# Designing a nanobody against a Streptomyces killer toxin-like beta/gamma crystallin domain-containing protein

Target sequence: MNRSLKRVLVTAAATGALTAALPLSTAMAINQTGCGDRTDLVKITYNNGSSSVCFANAGAVNVSYSGVIRVTSGNNRLRFVSNGQTYSMEKWASKRIIDGTPHTITRLRIL

Starting nanobody, numbered sequentially along the chain: EVQLQASGGGLVQAGGSLRLSCAASRSISSFYAMGWYRQAPGKQRELVASISSSGRTGYPDSVKGRFAISRDNAENTVYLQMNSLKPEDTAVYYCNTLTRRGNDFWGQGTQVTVSS

Folding the sequences together gives this model.
């Protein structure tokens, strides 16, 4: 079976017929969404606190968020890469990212 | 800045209940989230309940169905109702606030001890 579709689409393992485009298994991909008043999403607070972005659904995505000061996991387990280091978070965790240098998150994986 | 005062801890037998209170020195309606954490000796501090400015709640599986967070904006107070307590719930409990800009403030802890 061809695995060329893996990066665009997070695995839709149940049937395997629904990947890439048609019938495209995009419904299981990690997606960026508005945070609103949600505390159950993955939230990255960045731009030294003036910006935020939220993510839902399992999967991995390459990103570029600078000036990161906090990541909250909500109802998700996750890993993220910040300044080349990988961090792991359990559900309902909050990690302050302040160590005297600006942090850029470059990859996020919701498990 | 905000000052947080947690209270209501104590000794209780397994199966019992306690209600913790966290009084804030100013309005709580503007915080992104308020929550309760606990820390047992030798363990990492862990969230046990969160509540958003609109009243949305969240709980880890270890306490879901047994703990309930609520808030009273008029009294600037957040509550944690803890039911069906187990010895594993023994810890120091802390309340905190989280601002929309990602800053947090912590209260002093209150000890909860659950005996068998």
């Amino acid at each position: 079976m061809n695995r060329s579709l893996k990066r665009v689409l997070v695995t839709a393992a149940a049937t395997g017929a629904l990947t890439a485009a048609l019938p495209l298994s995009t419904a299981m991909a990690i997606n960026q969404t508005g945070c609103g008043d949600r505390t159950d999403l993955v939230k990255i607070t960045y731009n030294n606190g003036s910006s935020s972005v939220c993510f839902a659904n399992a999967g991995a995505v390459n990103v570029s968020y600078s000036g990161v000061i906090r990541v909250t996991s909500g109802n998700n387990r996750l890993r993220f890469v910040s300044n080349g280091q990988t961090y792991s978070m359990e559900k309902w965790a909050s990690k302050r990212i302040i160590d005297g240098t600006p942090h850029t998150i470059t990859r996020l994986r919701i498990l | 800045e905000v000052q947080l005062q947690a209270s209501g801890g104590g000794l209780v037998q397994a199966g019992g209940s306690l209600r913790l209170s966290c009084a804030a020195s100013r309005s709580i309606s503007s915080f992104y989230a308020m929550g309760w954490y606990r820390q047992a000796p030798g363990k990492q501090r862990e969230l046990v309940a969160s509540i958003s400015s609109s009243g949305r709640t969240g709980y880890p599986d270890s306490v879901k169905g047994r703990f309930a967070i609520s808030r009273d904006n008029a009294e600037n107070t957040v509550y944690l109702q803890m039911n069906s307590l187990k010895p594993e719930d023994t810890a120091v409990y802390y309340c905190n606030t989280l601002t929309r800009r990602g800053n947090d403030f912590w209260g002093q802890g209150t000890q909860v001890t659950v005996s068998s």

All structures and binding effects described here are computed predictions rather than measurements.

## Arg56Tyr, Gly58Met and Leu98Met

In the nanobody's CDR2, Arg56 rests against the target's Arg38 despite their like charges, and Gly58 grazes target Trp92. In CDR3, Leu98 packs against target Arg70.

With all three mutated, predicted affinity falls sharply, so the starting design remains the reference. No reliable binding pose emerges, and the loss cannot be assigned to any one mutation.

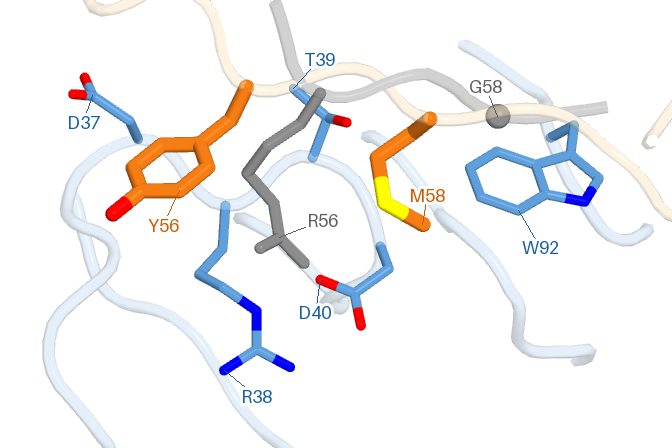
Arg56Tyr and Gly58Met near target Asp37, Arg38, Thr39 and Trp92, with old side chains gray, new ones orange and target residues blue. Dashes in these pictures mark polar contacts in a single prediction; the discussion ignores those that don't recur across predictions.

## Arg101Phe

Arg101 in CDR3 hydrogen-bonds to the backbone of target Asn48 and lies against target Gly49 and Ser50.

Predicted affinity is lower with phenylalanine, and the mutation is dropped. The pose becomes uncertain, possibly because a ring with no hydrogen-bond donor cannot anchor CDR3 to this stretch of backbone.

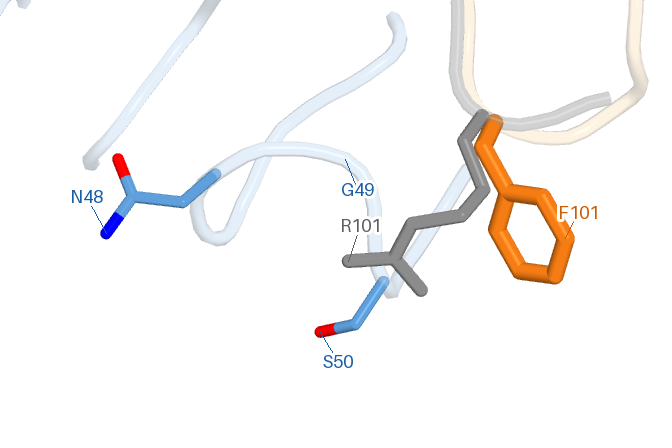
Arg101Phe beside target Asn48, Gly49 and Ser50.

## Ser52Ala, Arg100Ser and Gly102Met

The binder's Ser52 hydrogen-bonds to target Asp37, while Arg100 only brushes target Gly36, Lys43, Thr45 and Gly49. Gly102 makes a backbone hydrogen bond to target Arg70.

This candidate's predicted affinity is far lower, and the reference stands. There is no dependable pose to inspect. Losing the serine hydroxyl or crowding the glycine site could each hurt, but their effects are not separated.

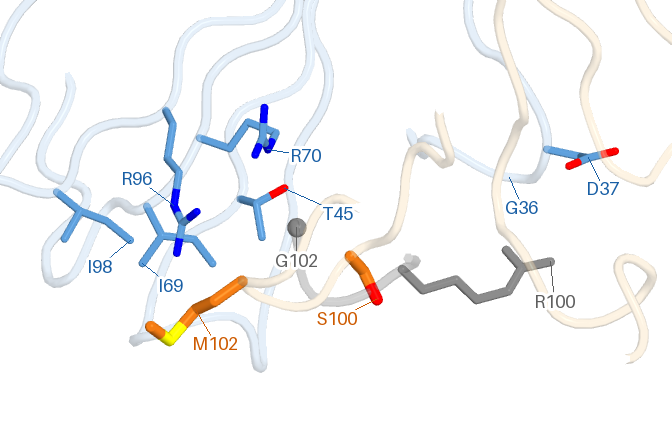
Gly102Met and Arg100Ser laid onto the reference pose, with target residues including Gly36, Thr45, Ile69 and Arg70.

## Tyr32Phe

Tyr32 in CDR1 hydrogen-bonds to the backbone of target Arg38 and packs against target Thr39 and Lys43.

Removing its hydroxyl raises predicted affinity, and this candidate becomes the reference. Phe32 gives up the hydrogen bond but packs against Asp37 and Arg38 as well as Thr39 and Lys43. The ring's fit probably matters more than the bond, since even charged residues offer nonpolar carbons to lean on.

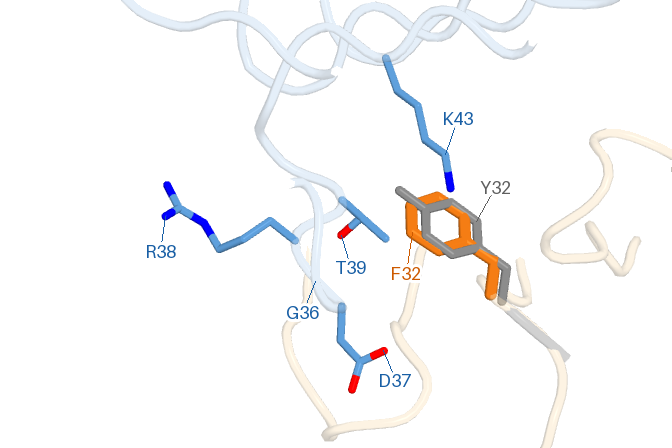
Tyr32Phe among target Asp37, Arg38, Thr39 and Lys43.

## Ser54Arg

In the new reference, Ser54 of CDR2 makes only marginal contact with target Asp37.

Predicted affinity is essentially unchanged, so serine stays. Arg54 packs against Asp37 without forming a salt bridge, while the binder's Phe32 loses its packing on Asp37 and Arg38. The gain and the losses may cancel.

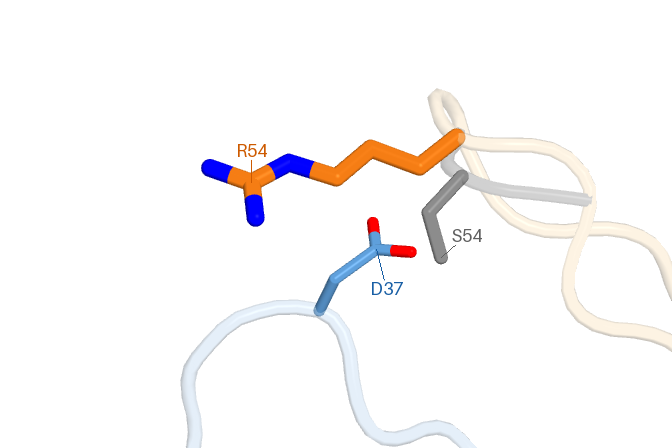
Ser54Arg next to target Asp37.

## Ser50Val

The binder's Ser50, in CDR2, sits just within reach of target Thr39 and Trp92.

Predicted affinity rises, and Val50 joins Phe32 in the reference. Valine packs against both target residues. Its branched, nonpolar side chain likely fills space that serine leaves open beside the threonine and the indole ring.

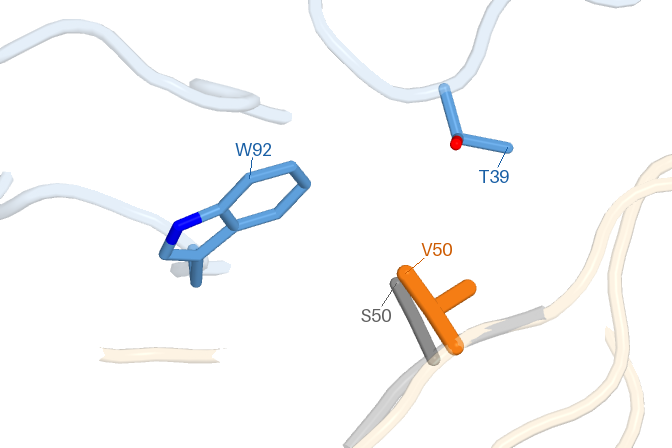
Ser50Val with target Thr39 and Trp92.

## Asp104Lys

Asp104 in CDR3 packs against target Arg70 and forms salt bridges with it and with target Arg96.

Reversing the charge brings a steep fall in predicted affinity, and aspartate is retained. No convincing pose is found. The likely cause is that lysine both removes the salt bridges and brings a positive charge toward two arginines.

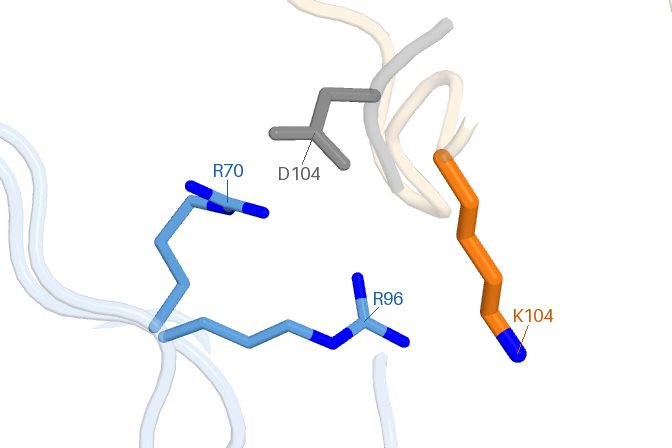
Asp104Lys laid onto the reference pose, near target Arg70 and Arg96.

## Tyr59Asn

Tyr59 in CDR2 hydrogen-bonds to target Trp92 through its own backbone.

The mutation leaves predicted affinity about level and is not adopted. Asn59 hardly contacts Trp92, and the binder's Asp104 loses its salt bridge to target Arg96. Neither interaction seems essential.

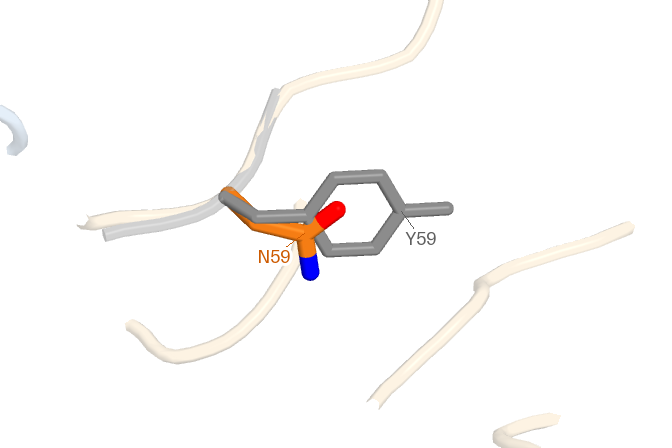
Tyr59Asn, with no target residue close enough to be drawn.

## Phe32Pro, Ser52Gln and Arg56Asn

Phe32 now packs against target Asp37, Thr39 and Lys43. The binder's Ser52 also touches Asp37, and Arg56 lies near the like charge of target Arg38.

Predicted affinity falls a long way, leaving the reference as it is. The complex cannot be modelled with confidence. All three mutations face the same target loop, and any of them could disturb the fit.

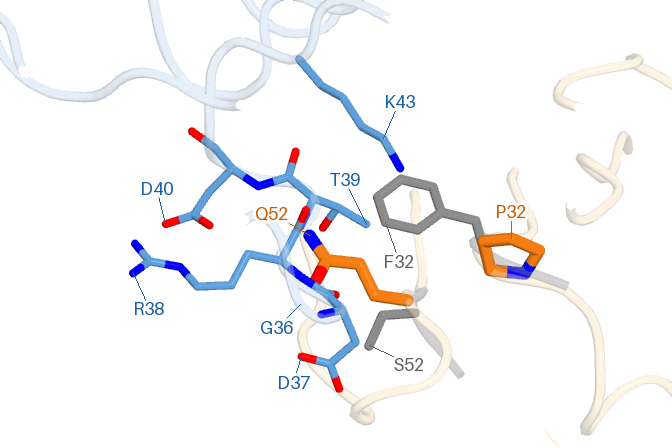
Phe32Pro and Ser52Gln laid onto the reference pose, around target Asp37, Arg38, Thr39 and Lys43.

## Val50Ile, Ser54Arg and Gly58Asn

Within CDR2, Val50 packs against target Thr39 and Trp92, Ser54 now hydrogen-bonds to target Asp37, and Gly58 skims Trp92.

Together the mutations give higher predicted affinity, and all three enter the reference. Ile50 keeps only the Thr39 contact, Arg54 packs against Asp37, and Asn58 hydrogen-bonds to Thr39 while packing on Trp92. The binder's Asp104 loses its bridge to target Arg96. Ser54Arg was neutral alone, which hints that positions 50 and 58 contribute, but no single mutation can be credited.

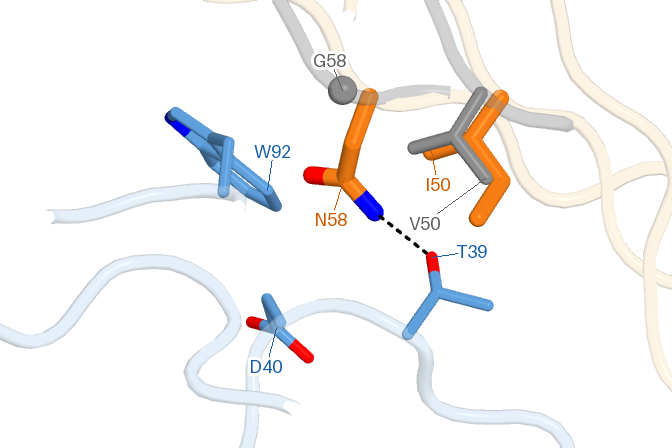
Val50Ile and Gly58Asn beside target Thr39, Asp40 and Trp92.

## Phe32Gln

The ring of Phe32 still rests on target Asp37, Thr39 and Lys43.

With glutamine, predicted affinity is much lower, so phenylalanine stays. Gln32 hydrogen-bonds to Lys43 but loses the packing. As the comparison with tyrosine suggested, this site seems to value a broad, flat surface over a hydrogen bond.

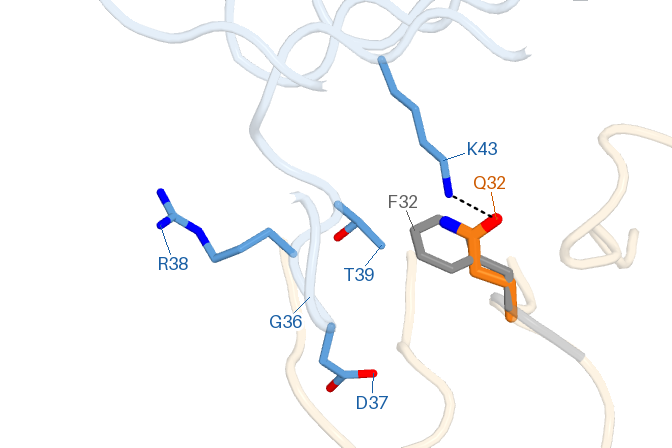
Phe32Gln near target Asp37, Thr39 and Lys43.

## Arg56Gln, Asn58Leu and Asn103Glu

In this reference, Arg56 forms a salt bridge with target Asp37 and packs against target Arg38. Asn58 links target Thr39 and Trp92, while Asn103 in CDR3 lightly touches target Ile69 and Arg70.

A large fall in predicted affinity rules the candidate out. Its pose is unresolved. Removing the salt bridge or the Asn58 hydrogen bond could be responsible, though the combination leaves this open.

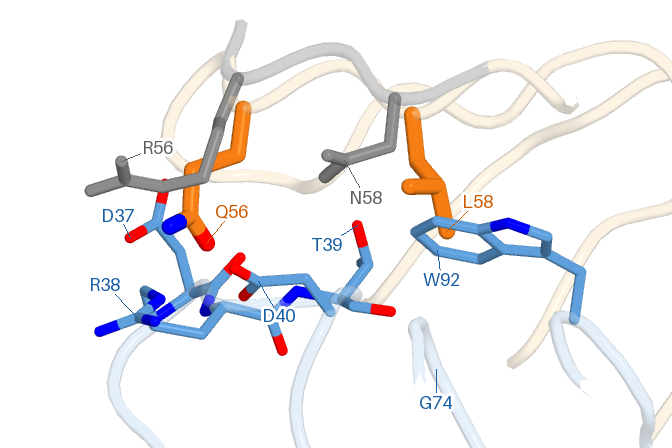
Asn58Leu and Arg56Gln laid onto the reference pose, with target Asp37, Arg38, Thr39 and Trp92.

## Asn58Met

Here Asn58 changes alone, testing a residue that hydrogen-bonds to target Thr39 and packs against target Trp92.

Predicted affinity falls markedly, and asparagine is kept. Met58 still packs on Trp92, but the Thr39 bond disappears, as does the packing of binder Arg56 on target Arg38. A compact polar group probably helps position CDR2 in a way that a longer nonpolar chain cannot.

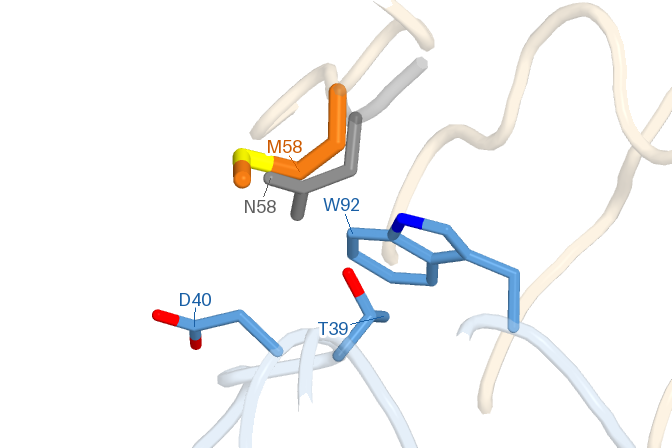
Asn58Met beside target Thr39, Asp40 and Trp92.

## Ile50Tyr, Asn58Tyr and Gly102Glu

The binder's Ile50 packs against target Thr39, Asn58 contacts both Thr39 and target Trp92, and the Gly102 backbone hydrogen-bonds to target Arg70.

Predicted affinity ends up far below that of the reference, which is retained. No trustworthy pose results. Each new side chain is larger, so crowding is plausible, but its location is unknown.

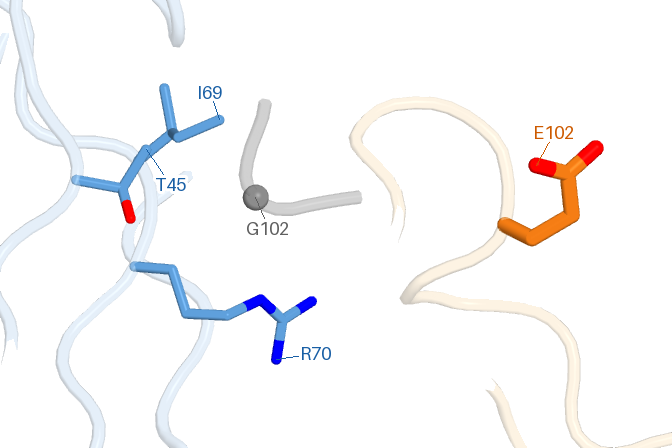
Gly102Glu laid onto the reference pose, near target Thr45, Ile69 and Arg70.

## Asn103Asp

Asn103 of CDR3 has only glancing contact with target Ile69 and Arg70.

There is no appreciable change in predicted affinity, and Asn103 remains. Asp103 just grazes Arg70 and makes no salt bridge. An opposite charge nearby apparently adds little unless the groups can pair.

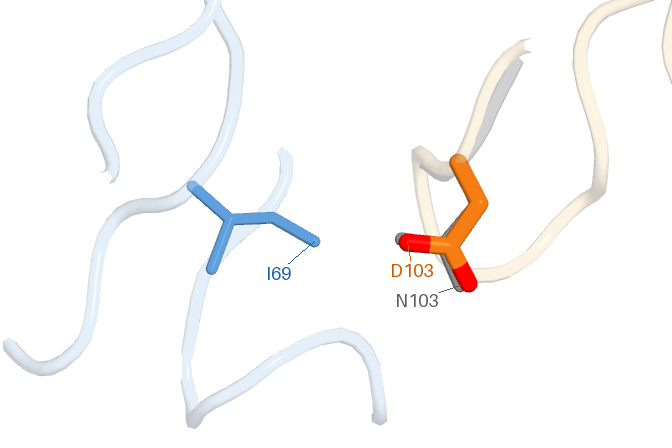
Asn103Asp near target Ile69.

## Phe32Val

This mutation puts a small, branched side chain where Phe32 packs against target Asp37, Thr39 and Lys43.

Predicted affinity falls, and the reference keeps Phe32. Val32 makes no consistent contact with the target. Being nonpolar is apparently not enough, as the side chain also needs reach.

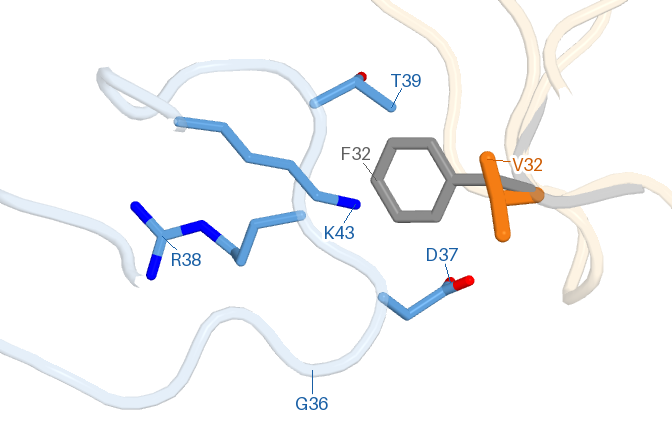
Phe32Val with target Asp37, Thr39 and Lys43.

## The final design

The best design carries Tyr32Phe, Ser50Ile, Ser54Arg and Gly58Asn. Its predicted affinity is far higher than the starting nanobody's, and its interface is modelled with confidence.

Final sequence: EVQLQASGGGLVQAGGSLRLSCAASRSISSFFAMGWYRQAPGKQRELVAIISSRGRTNYPDSVKGRFAISRDNAENTVYLQMNSLKPEDTAVYYCNTLTRRGNDFWGQGTQVTVSS

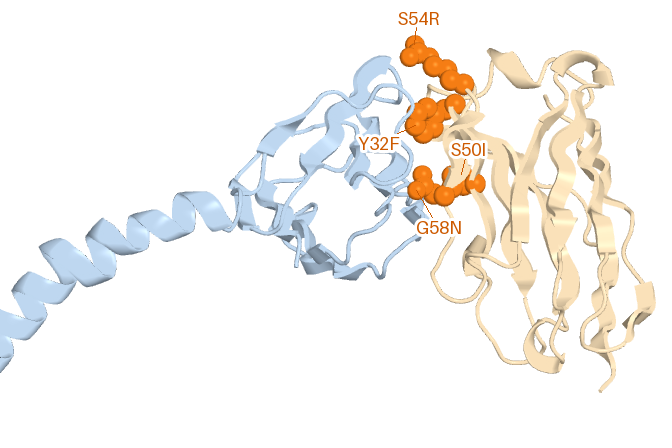
The final complex, with the target pale blue, the binder pale orange and side chains that differ from the start as orange spheres.

## What this target wants from a binder

Around target Asp37, Thr39 and Lys43, the predictions favor an aromatic ring at binder position 32, with phenylalanine ahead of tyrosine. Near target Thr39 and Trp92, they favor valine or isoleucine at binder position 50 and a hydrogen-bonding asparagine at 58. The binder's Leu47 also packs on Trp92, while Ser52, Arg54 and Arg56 surround Asp37, though their individual value is not established.

In CDR3, the predictions favor Arg101 as a donor to the target's Asn48 backbone and an acidic residue at 104 to pair with target Arg70. The binder's Leu98 and Gly102 also contact Arg70, but were changed only in combinations. Binder positions 54, 59 and 103 tolerate the single substitutions tried.

The predictions argue against glutamine or valine at binder position 32, methionine at 58, phenylalanine at 101 and a positive charge at 104.